Interviewer: The target is a DUF2147 domain-containing protein from Saprospiraceae.

Target sequence: MKYRISLFILLGIFVQSGFSQNAIGIWKNLDDSDGKEKSHIEIYEHNGKLRGKVIKLLPSATITKCDQCTGDKKGKSLVGMDILWDMVKVGNKWENGEILDPKSGKIYSCKIELDGKDKLKVRGFMGVSILGRTQTWYKVK

Starting antibody Fv: VH: QVQLVQSGAEVKKPGSSVKVSCKASGGNTDLTYSTISWVRQAPGQGLEWMGGIEFIFDEINYAQKFQGRVTITADESTSTAYMELSSLRSEDTAVYYCARANAADLSFVWGQGTTVTVSS VL: DIQMTQSPSSVSTSVGDRVTITCRASQDIDDLLAWYQQKPGKAPKLLIYDADTLNSGVPSRFSGSGSGTDFTLTISTLQPEDFATYYCQQVEIPPYTFGGGTKVDIK

Backbone model:
Amino acid sequence: MKYRISLFILLGIFVQSGFSQNAIGIWKNLDDSDGKEKSHIEIYEHNGKLRGKVIKLLPSATITKCDQCTGDKKGKSLVGMDILWDMVKVGNKWENGEILDPKSGKIYSCKIELDGKDKLKVRGFMGVSILGRTQTWYKVK
Amino acid sequence: QVQLVQSGAEVKKPGSSVKVSCKASGGNTDLTYSTISWVRQAPGQGLEWMGGIEFIFDEINYAQKFQGRVTITADESTSTAYMELSSLRSEDTAVYYCARANAADLSFVWGQGTTVTVSS
Amino acid sequence: DIQMTQSPSSVSTSVGDRVTITCRASQDIDDLLAWYQQKPGKAPKLLIYDADTLNSGVPSRFSGSGSGTDFTLTISTLQPEDFATYYCQQVEIPPYTFGGGTKVDIK
């Protein structure tokens, strides 16, 4: 048999700790005003670049549809929507992608960086990064 | 080239309020892609960020120290931002600056400052 | 709030000297740091943003470096017009706090 299933099963008892430092995974964002969970975002790889998809909205979320979006996203449900795309790895960061604010429908340039094991800094900006703001997303366990 | 022109110096009594204006003129006055910050400097002291209005993000943020006493507003049709500080105390004596960062042309401009003196 | 610790608080120096000013953030701010120059009675002037990018019209004797928590402003060859107070500011997360300032005086 050319499958390595038995060797992979033997090795399957280690190994989540090294992969938890990757930006890939499920992250939660919080409402800046009250600290409550607003949504869960899955960051995943597509064609060598990272994307992010809303997979869950929590009761503190103020919207469920992107009514302010343009184009194909206008009026669509936020659950299942990609809100982050085309992130290219540059050293220990990801850059050159974009992030959508579903509340305003505005799209910003984006960069992201891991902050330790369980935080992700997500900065949306316009023009240069000094004209931006950073949110912290937290790893879901 | 854009300038930020602030309202004139004010002398105030403790417990009163002051409202300082900051008008963009002479260049790109469209605030749509701007952030306007309010920064104060007490005599002989450093710079202190009070708050800002970020048109890029449709947000207003305040430093915790001023939460409840400062109100930042703007009139985009006149390209003017305002900062109002209430319940004035003697330690609010300072020069109050506005500063604009504009993404459309990558410009960074400060107003000339407004001296506010709080004395009985 | 992110605390910005700037050192030294003052330096006495001569024209032609190399001047180094440091700024430490209480947490990682990536490269989201600005440097300002202020002369007495005047508004501050932006020198450097994104830790190391010179603003338009700023002389090349000014340079910035650093990322994360530790940042440096360098004046390679001090000129008479460079005697001023210098401030750092973090621009990652509100409140966008300033350092305490560094006064560069002639001696």

Designer: Every structure and every change in binding here is a prediction, with no measurement behind it.

Interviewer: Numbering each chain sequentially, what does heavy-chain F57Y in CDR-H2 do?

Designer: It scores below the parent. The phenylalanine rests against the target's strand residues Y108, G124, G132 and R133. Tyrosine keeps most of that contact and hydrogen-bonds to the backbone of target G124 and L131, but burying its hydroxyl may cost more than those bonds return.

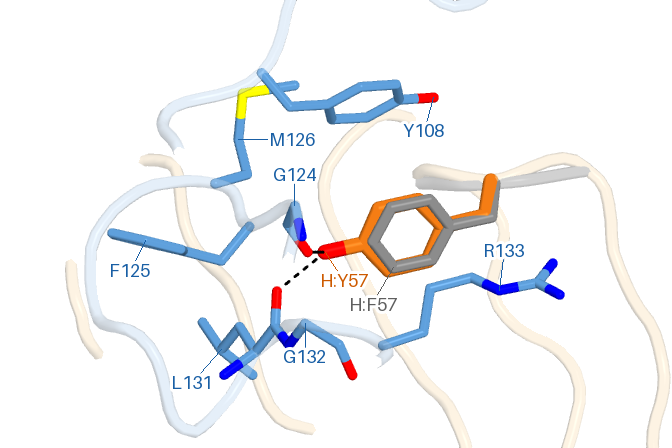
Heavy-chain F57Y near target Y108, G124, L131 and R133, with the old side chain gray, the new one orange and target residues blue. Throughout, dashed lines are the polar contacts of just the one model drawn; the description keeps to bonds found in a majority of the models.

Interviewer: And light-chain D31Y, in CDR-L1?

Designer: That mutant is predicted to bind much more weakly. The aspartate forms a salt bridge with target K111, which a neutral, bulky ring cannot replace. The mutant has no reliable placement on the target, so blaming the lost charge is an inference.

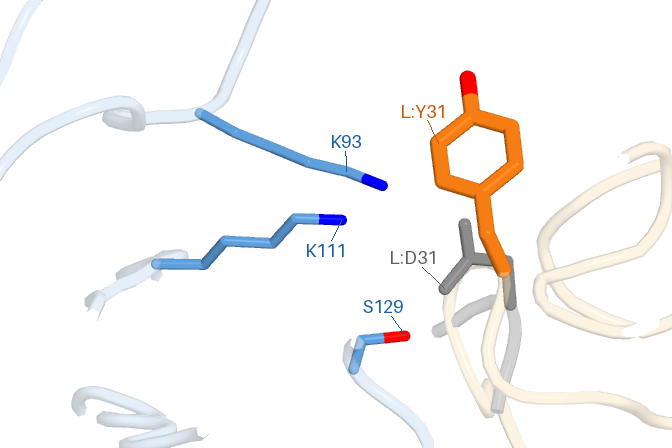
Light-chain D31Y with target K93, K111 and S129.

Interviewer: What about heavy-chain F57L with light-chain I29L?

Designer: The pair scores far below the parent, and its bound arrangement is uncertain. Leucine gives up the flat ring lying against target Y108 and the glycines, while light-chain I29 only grazes target K121. The ring is the likelier loss, but the mutations aren't separated.

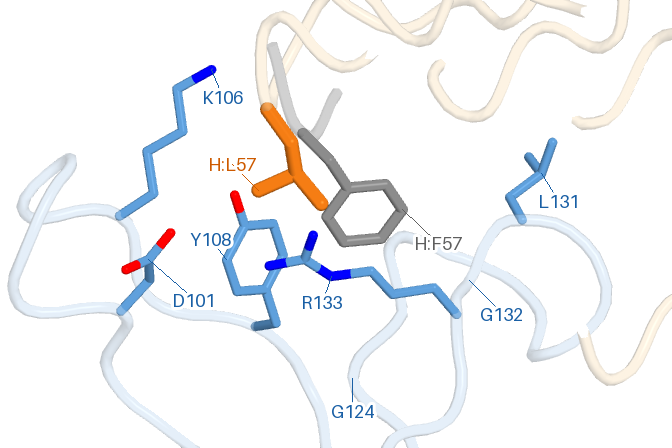
Heavy-chain F57L, laid onto the parent's pose, with target Y108, G124, G132 and R133.

Interviewer: How does heavy-chain F57W compare?

Designer: Tryptophan is predicted to bind more weakly. It keeps the phenylalanine's contacts and reaches target F125, while light-chain D50 gains a hydrogen bond to the backbone of target I130. The contacts don't explain the drop, though the larger ring may fit awkwardly.

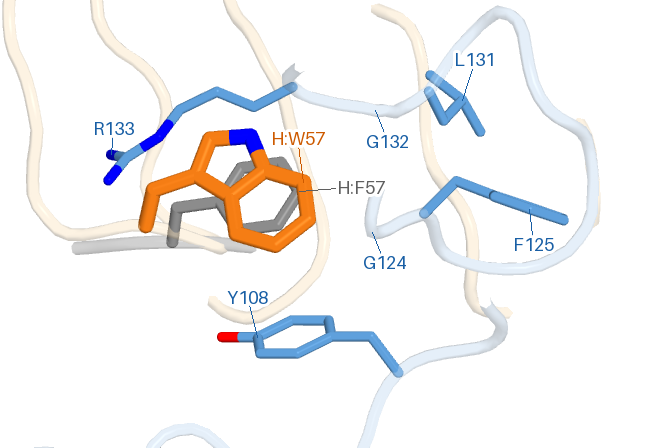
Heavy-chain F57W with target Y108, G124, F125 and R133.

Interviewer: What happens with heavy-chain T35M/light-chain E92W?

Designer: This mutant scores above the parent and becomes the new parent. In CDR-H1, the threonine has no consistent contact, whereas methionine reaches target L131, which heavy-chain A101 stops touching. In CDR-L3, tryptophan gives up the salt bridge to target K121 but still lies against K121 and T134, keeping backbone hydrogen bonds to R123 and T134. Light-chain D28 loses its bond to K121, and light-chain D50 switches its bond from target S129 to the I130 backbone. Added nonpolar contact plausibly helps, though neither mutation can be credited alone.

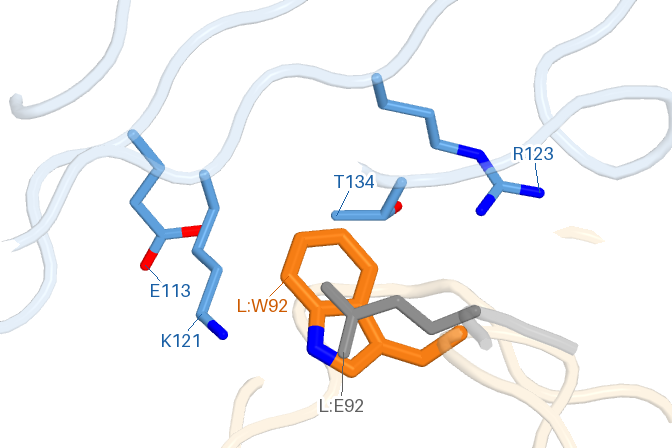
Light-chain E92W with target E113, K121, R123 and T134.

Interviewer: On that parent, how about heavy-chain F108V/light-chain D28M?

Designer: Predicted binding is much weaker, with no dependable picture of the complex. Heavy-chain F108 in CDR-H3 covers target I130, and valine may be too short for that. Removing light-chain D28 should ease repulsion from target E113, but any such benefit is hidden in the combined result.

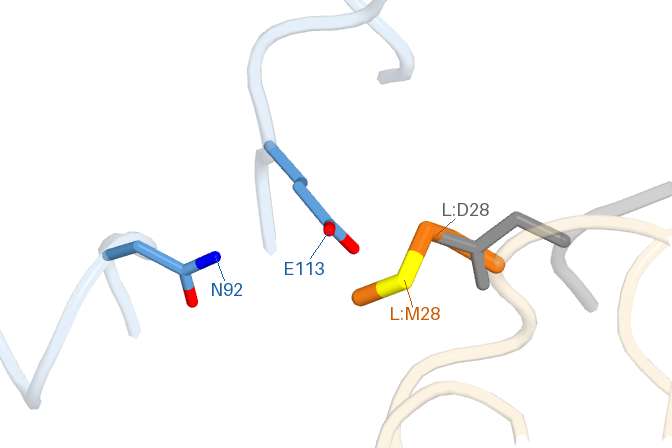
Light-chain D28M with target N92 and E113.

Interviewer: And heavy-chain I56V/light-chain L32E?

Designer: It scores about level with the parent, which stays. Valine keeps the backbone hydrogen bond to target Y108 and the contact with M126, but loses packing against Y108 and L131. Glutamate, like the leucine, touches target R123 and S129, and adds salt bridges to K111 and R123 and hydrogen bonds to S129 and the I130 backbone. Gains and losses may cancel, or both mutations may matter little.

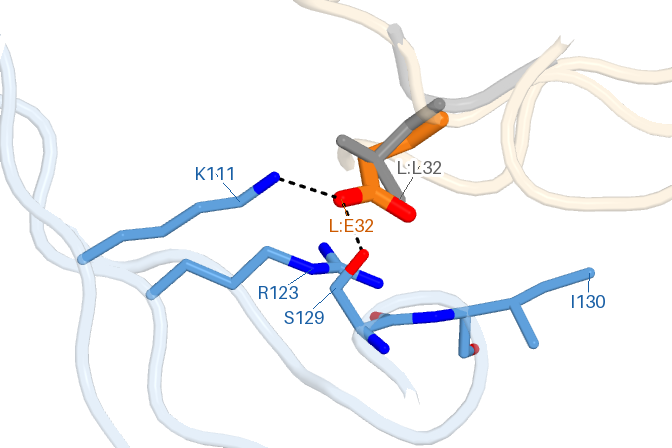
Light-chain L32E with target K111, R123, S129 and I130.

Interviewer: What does heavy-chain F57V do?

Designer: It falls far below the parent and cannot be placed with confidence. A short, branched side chain probably cannot cover the surface over target G124 and G132. Glycines leave the strand backbone exposed, which suits a flat ring, and tyrosine and tryptophan suggest that the ring's size and polarity matter too.

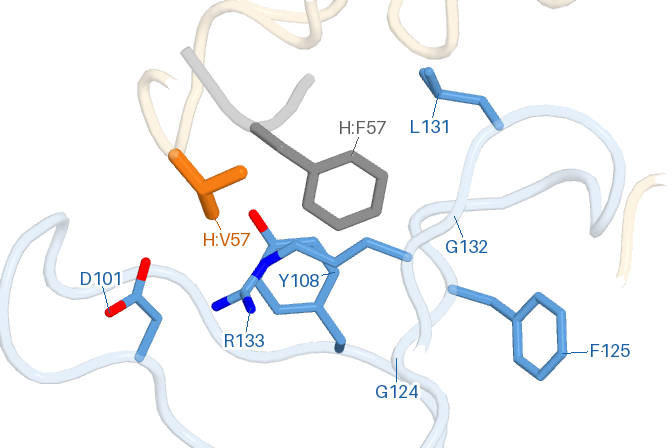
Heavy-chain F57V with target Y108, G124, G132 and R133.

Interviewer: And heavy-chain E54F, in the same loop?

Designer: It is predicted to bind more tightly, so it is carried forward. The glutamate only brushes target R133, and the phenylalanine makes no lasting target contact. Heavy-chain I56 and E59 even lose packing against target L131 and R133, respectively. The contacts offer no explanation, and an effect on the shape of CDR-H2 is only a guess.

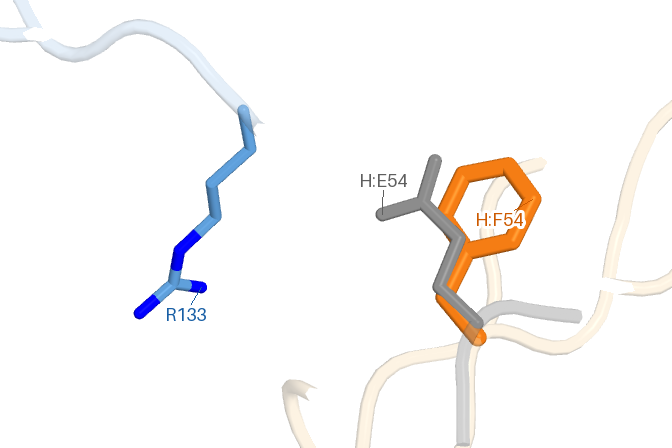
Heavy-chain E54F with target R133.

Interviewer: What comes of heavy-chain L106W/light-chain L32Y?

Designer: Together they score far below the parent, without a trustworthy bound structure. Heavy-chain L106 touches target V128, and light-chain L32 sits against target R123 and S129. Larger rings could crowd this target loop from either side, but which one matters is unresolved.

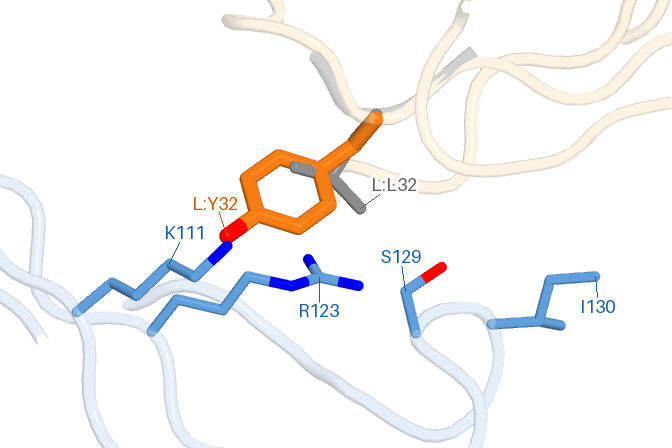
Light-chain L32Y with target K111, R123, S129 and I130.

Interviewer: How about heavy-chain A103L, in CDR-H3?

Designer: The mutant is predicted to bind much more weakly. Alanine touches target M126, and leucine reaches L131 as well. However, heavy-chain I56 loses its packing against target Y108, and light-chain D50 loses packing and a backbone bond at target S129. The extra bulk seems to disturb the surrounding fit.

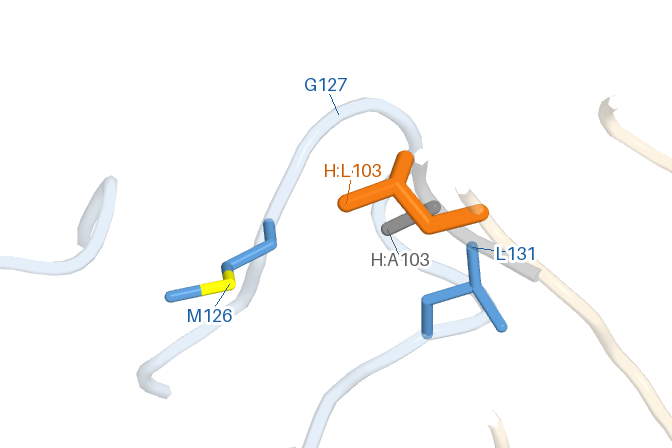
Heavy-chain A103L with target M126, G127 and L131.

Interviewer: And light-chain L32I?

Designer: Isoleucine scores above the parent and is kept. It retains leucine's contacts with target R123 and S129 and adds I130. Light-chain D50 also gains a hydrogen bond to S129 and contact with I130. Moving the branch without adding bulk may let this target loop settle more snugly.

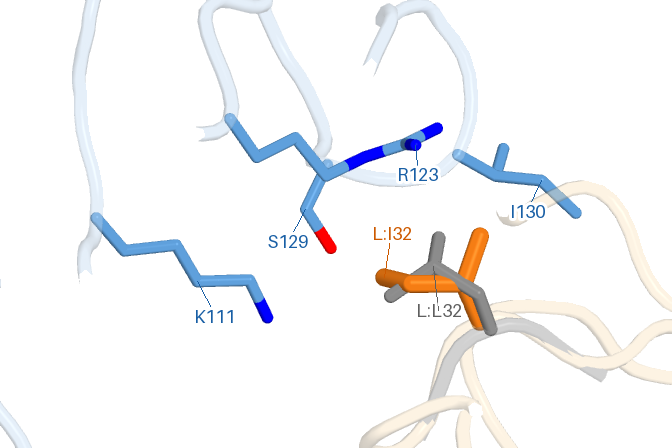
Light-chain L32I with target K111, R123, S129 and I130.

Interviewer: What about heavy-chain D58E/light-chain Y49E?

Designer: Here the prediction is for much weaker binding. The longer heavy-chain E58 loses the salt bridge to target K106. In the light-chain framework, Y49 covers target V128 and I130, and glutamate trades that for hydrogen bonds to S129. Heavy-chain L106 and light-chain I32 also lose contacts with that loop, despite some heavy-chain gains elsewhere. Either mutation could be responsible.

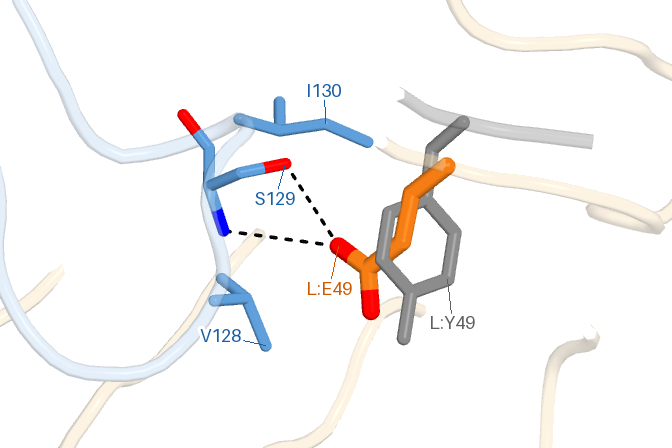
Light-chain Y49E with target V128, S129 and I130.

Interviewer: And light-chain D50S/Y96R?

Designer: That scores below the parent. In CDR-L2, the aspartate hydrogen-bonds to target S129 and to the backbone of S129 and I130, while serine hardly reaches them. Light-chain position 96 only skims target G132 with either side chain. The lost bonds are the visible explanation, though arginine near a positively charged surface could contribute.

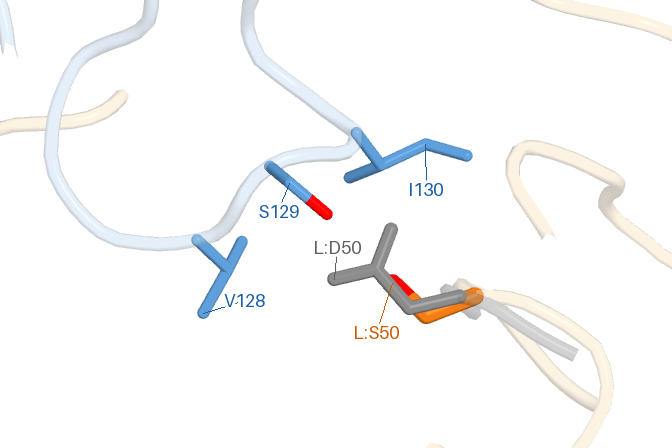
Light-chain D50S with target V128, S129 and I130.

Interviewer: How does light-chain D50L/W92Y fare?

Designer: It scores far below the parent. Leucine still touches target I130, but its side chain cannot make the aspartate's hydrogen bonds. Tyrosine keeps the backbone bonds to target R123 and T134 yet loses tryptophan's packing against K121 and R123. The salt bridge from light-chain D31 to target K111 also disappears. Both replacements of D50 accompany a decline, although neither isolates it.

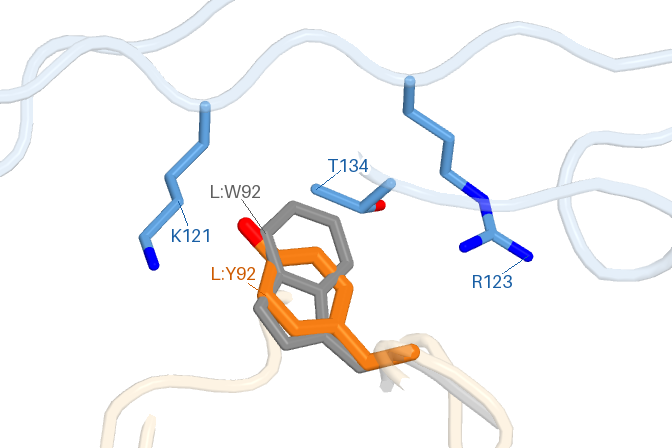
Light-chain W92Y with target K121, R123 and T134.

Interviewer: Which design is best overall?

Designer: The one carrying heavy-chain T35M/E54F and light-chain L32I/E92W. It is predicted to bind much more tightly than the starting antibody, and its interface is modelled with confidence.

Final sequence: VH: QVQLVQSGAEVKKPGSSVKVSCKASGGNTDLTYSMISWVRQAPGQGLEWMGGIFFIFDEINYAQKFQGRVTITADESTSTAYMELSSLRSEDTAVYYCARANAADLSFVWGQGTTVTVSS VL: DIQMTQSPSSVSTSVGDRVTITCRASQDIDDILAWYQQKPGKAPKLLIYDADTLNSGVPSRFSGSGSGTDFTLTISTLQPEDFATYYCQQVWIPPYTFGGGTKVDIK

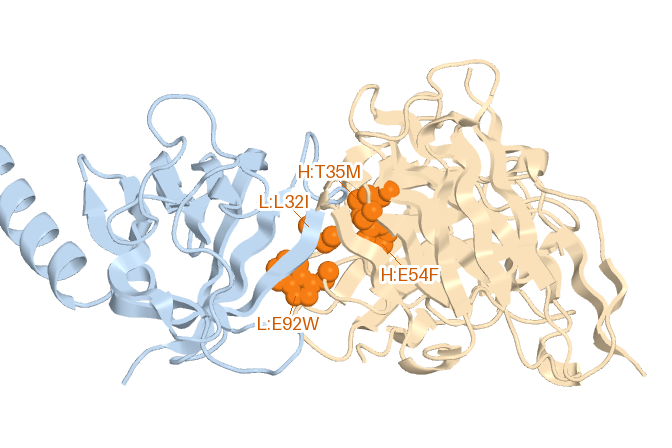
The final complex, with the target pale blue, the antibody pale orange and the side chains that differ from the start as orange spheres.

Interviewer: So what does this target want from a binder?

Designer: The predictions favor phenylalanine at heavy-chain 57, lying across target Y108, G124, G132 and R133, over every substitute tried. They also favor a close, mostly nonpolar fit around the target loop from M126 to L131. That comes from heavy-chain Y33, M35, I56, a small A103, L106 and F108, and light-chain I32, Y49 and V91, with light-chain D50 bonding to the loop's serine and backbone.

Around that core, acidic side chains meet the target's positive charges: light-chain D30 and D31 at K93 and K111, and heavy-chain D58 and E59 at K106 and R133. Light-chain W92 covers target K121, R123 and T134, and heavy-chain F54 is favored for unclear reasons. The evidence is clearest for heavy-chain positions 54, 57 and 103 and light-chain 31 and 32, which were changed singly.

The predictions argue against shrinking or enlarging the heavy-chain 57 ring, adding bulk at heavy-chain 103 or putting tyrosine at light-chain 31. Paired mutations also caution against removing light-chain D50 or the nonpolar cover on the target loop. Extra contacts alone are a poor guide, since several mutants gain them and still score below the parent.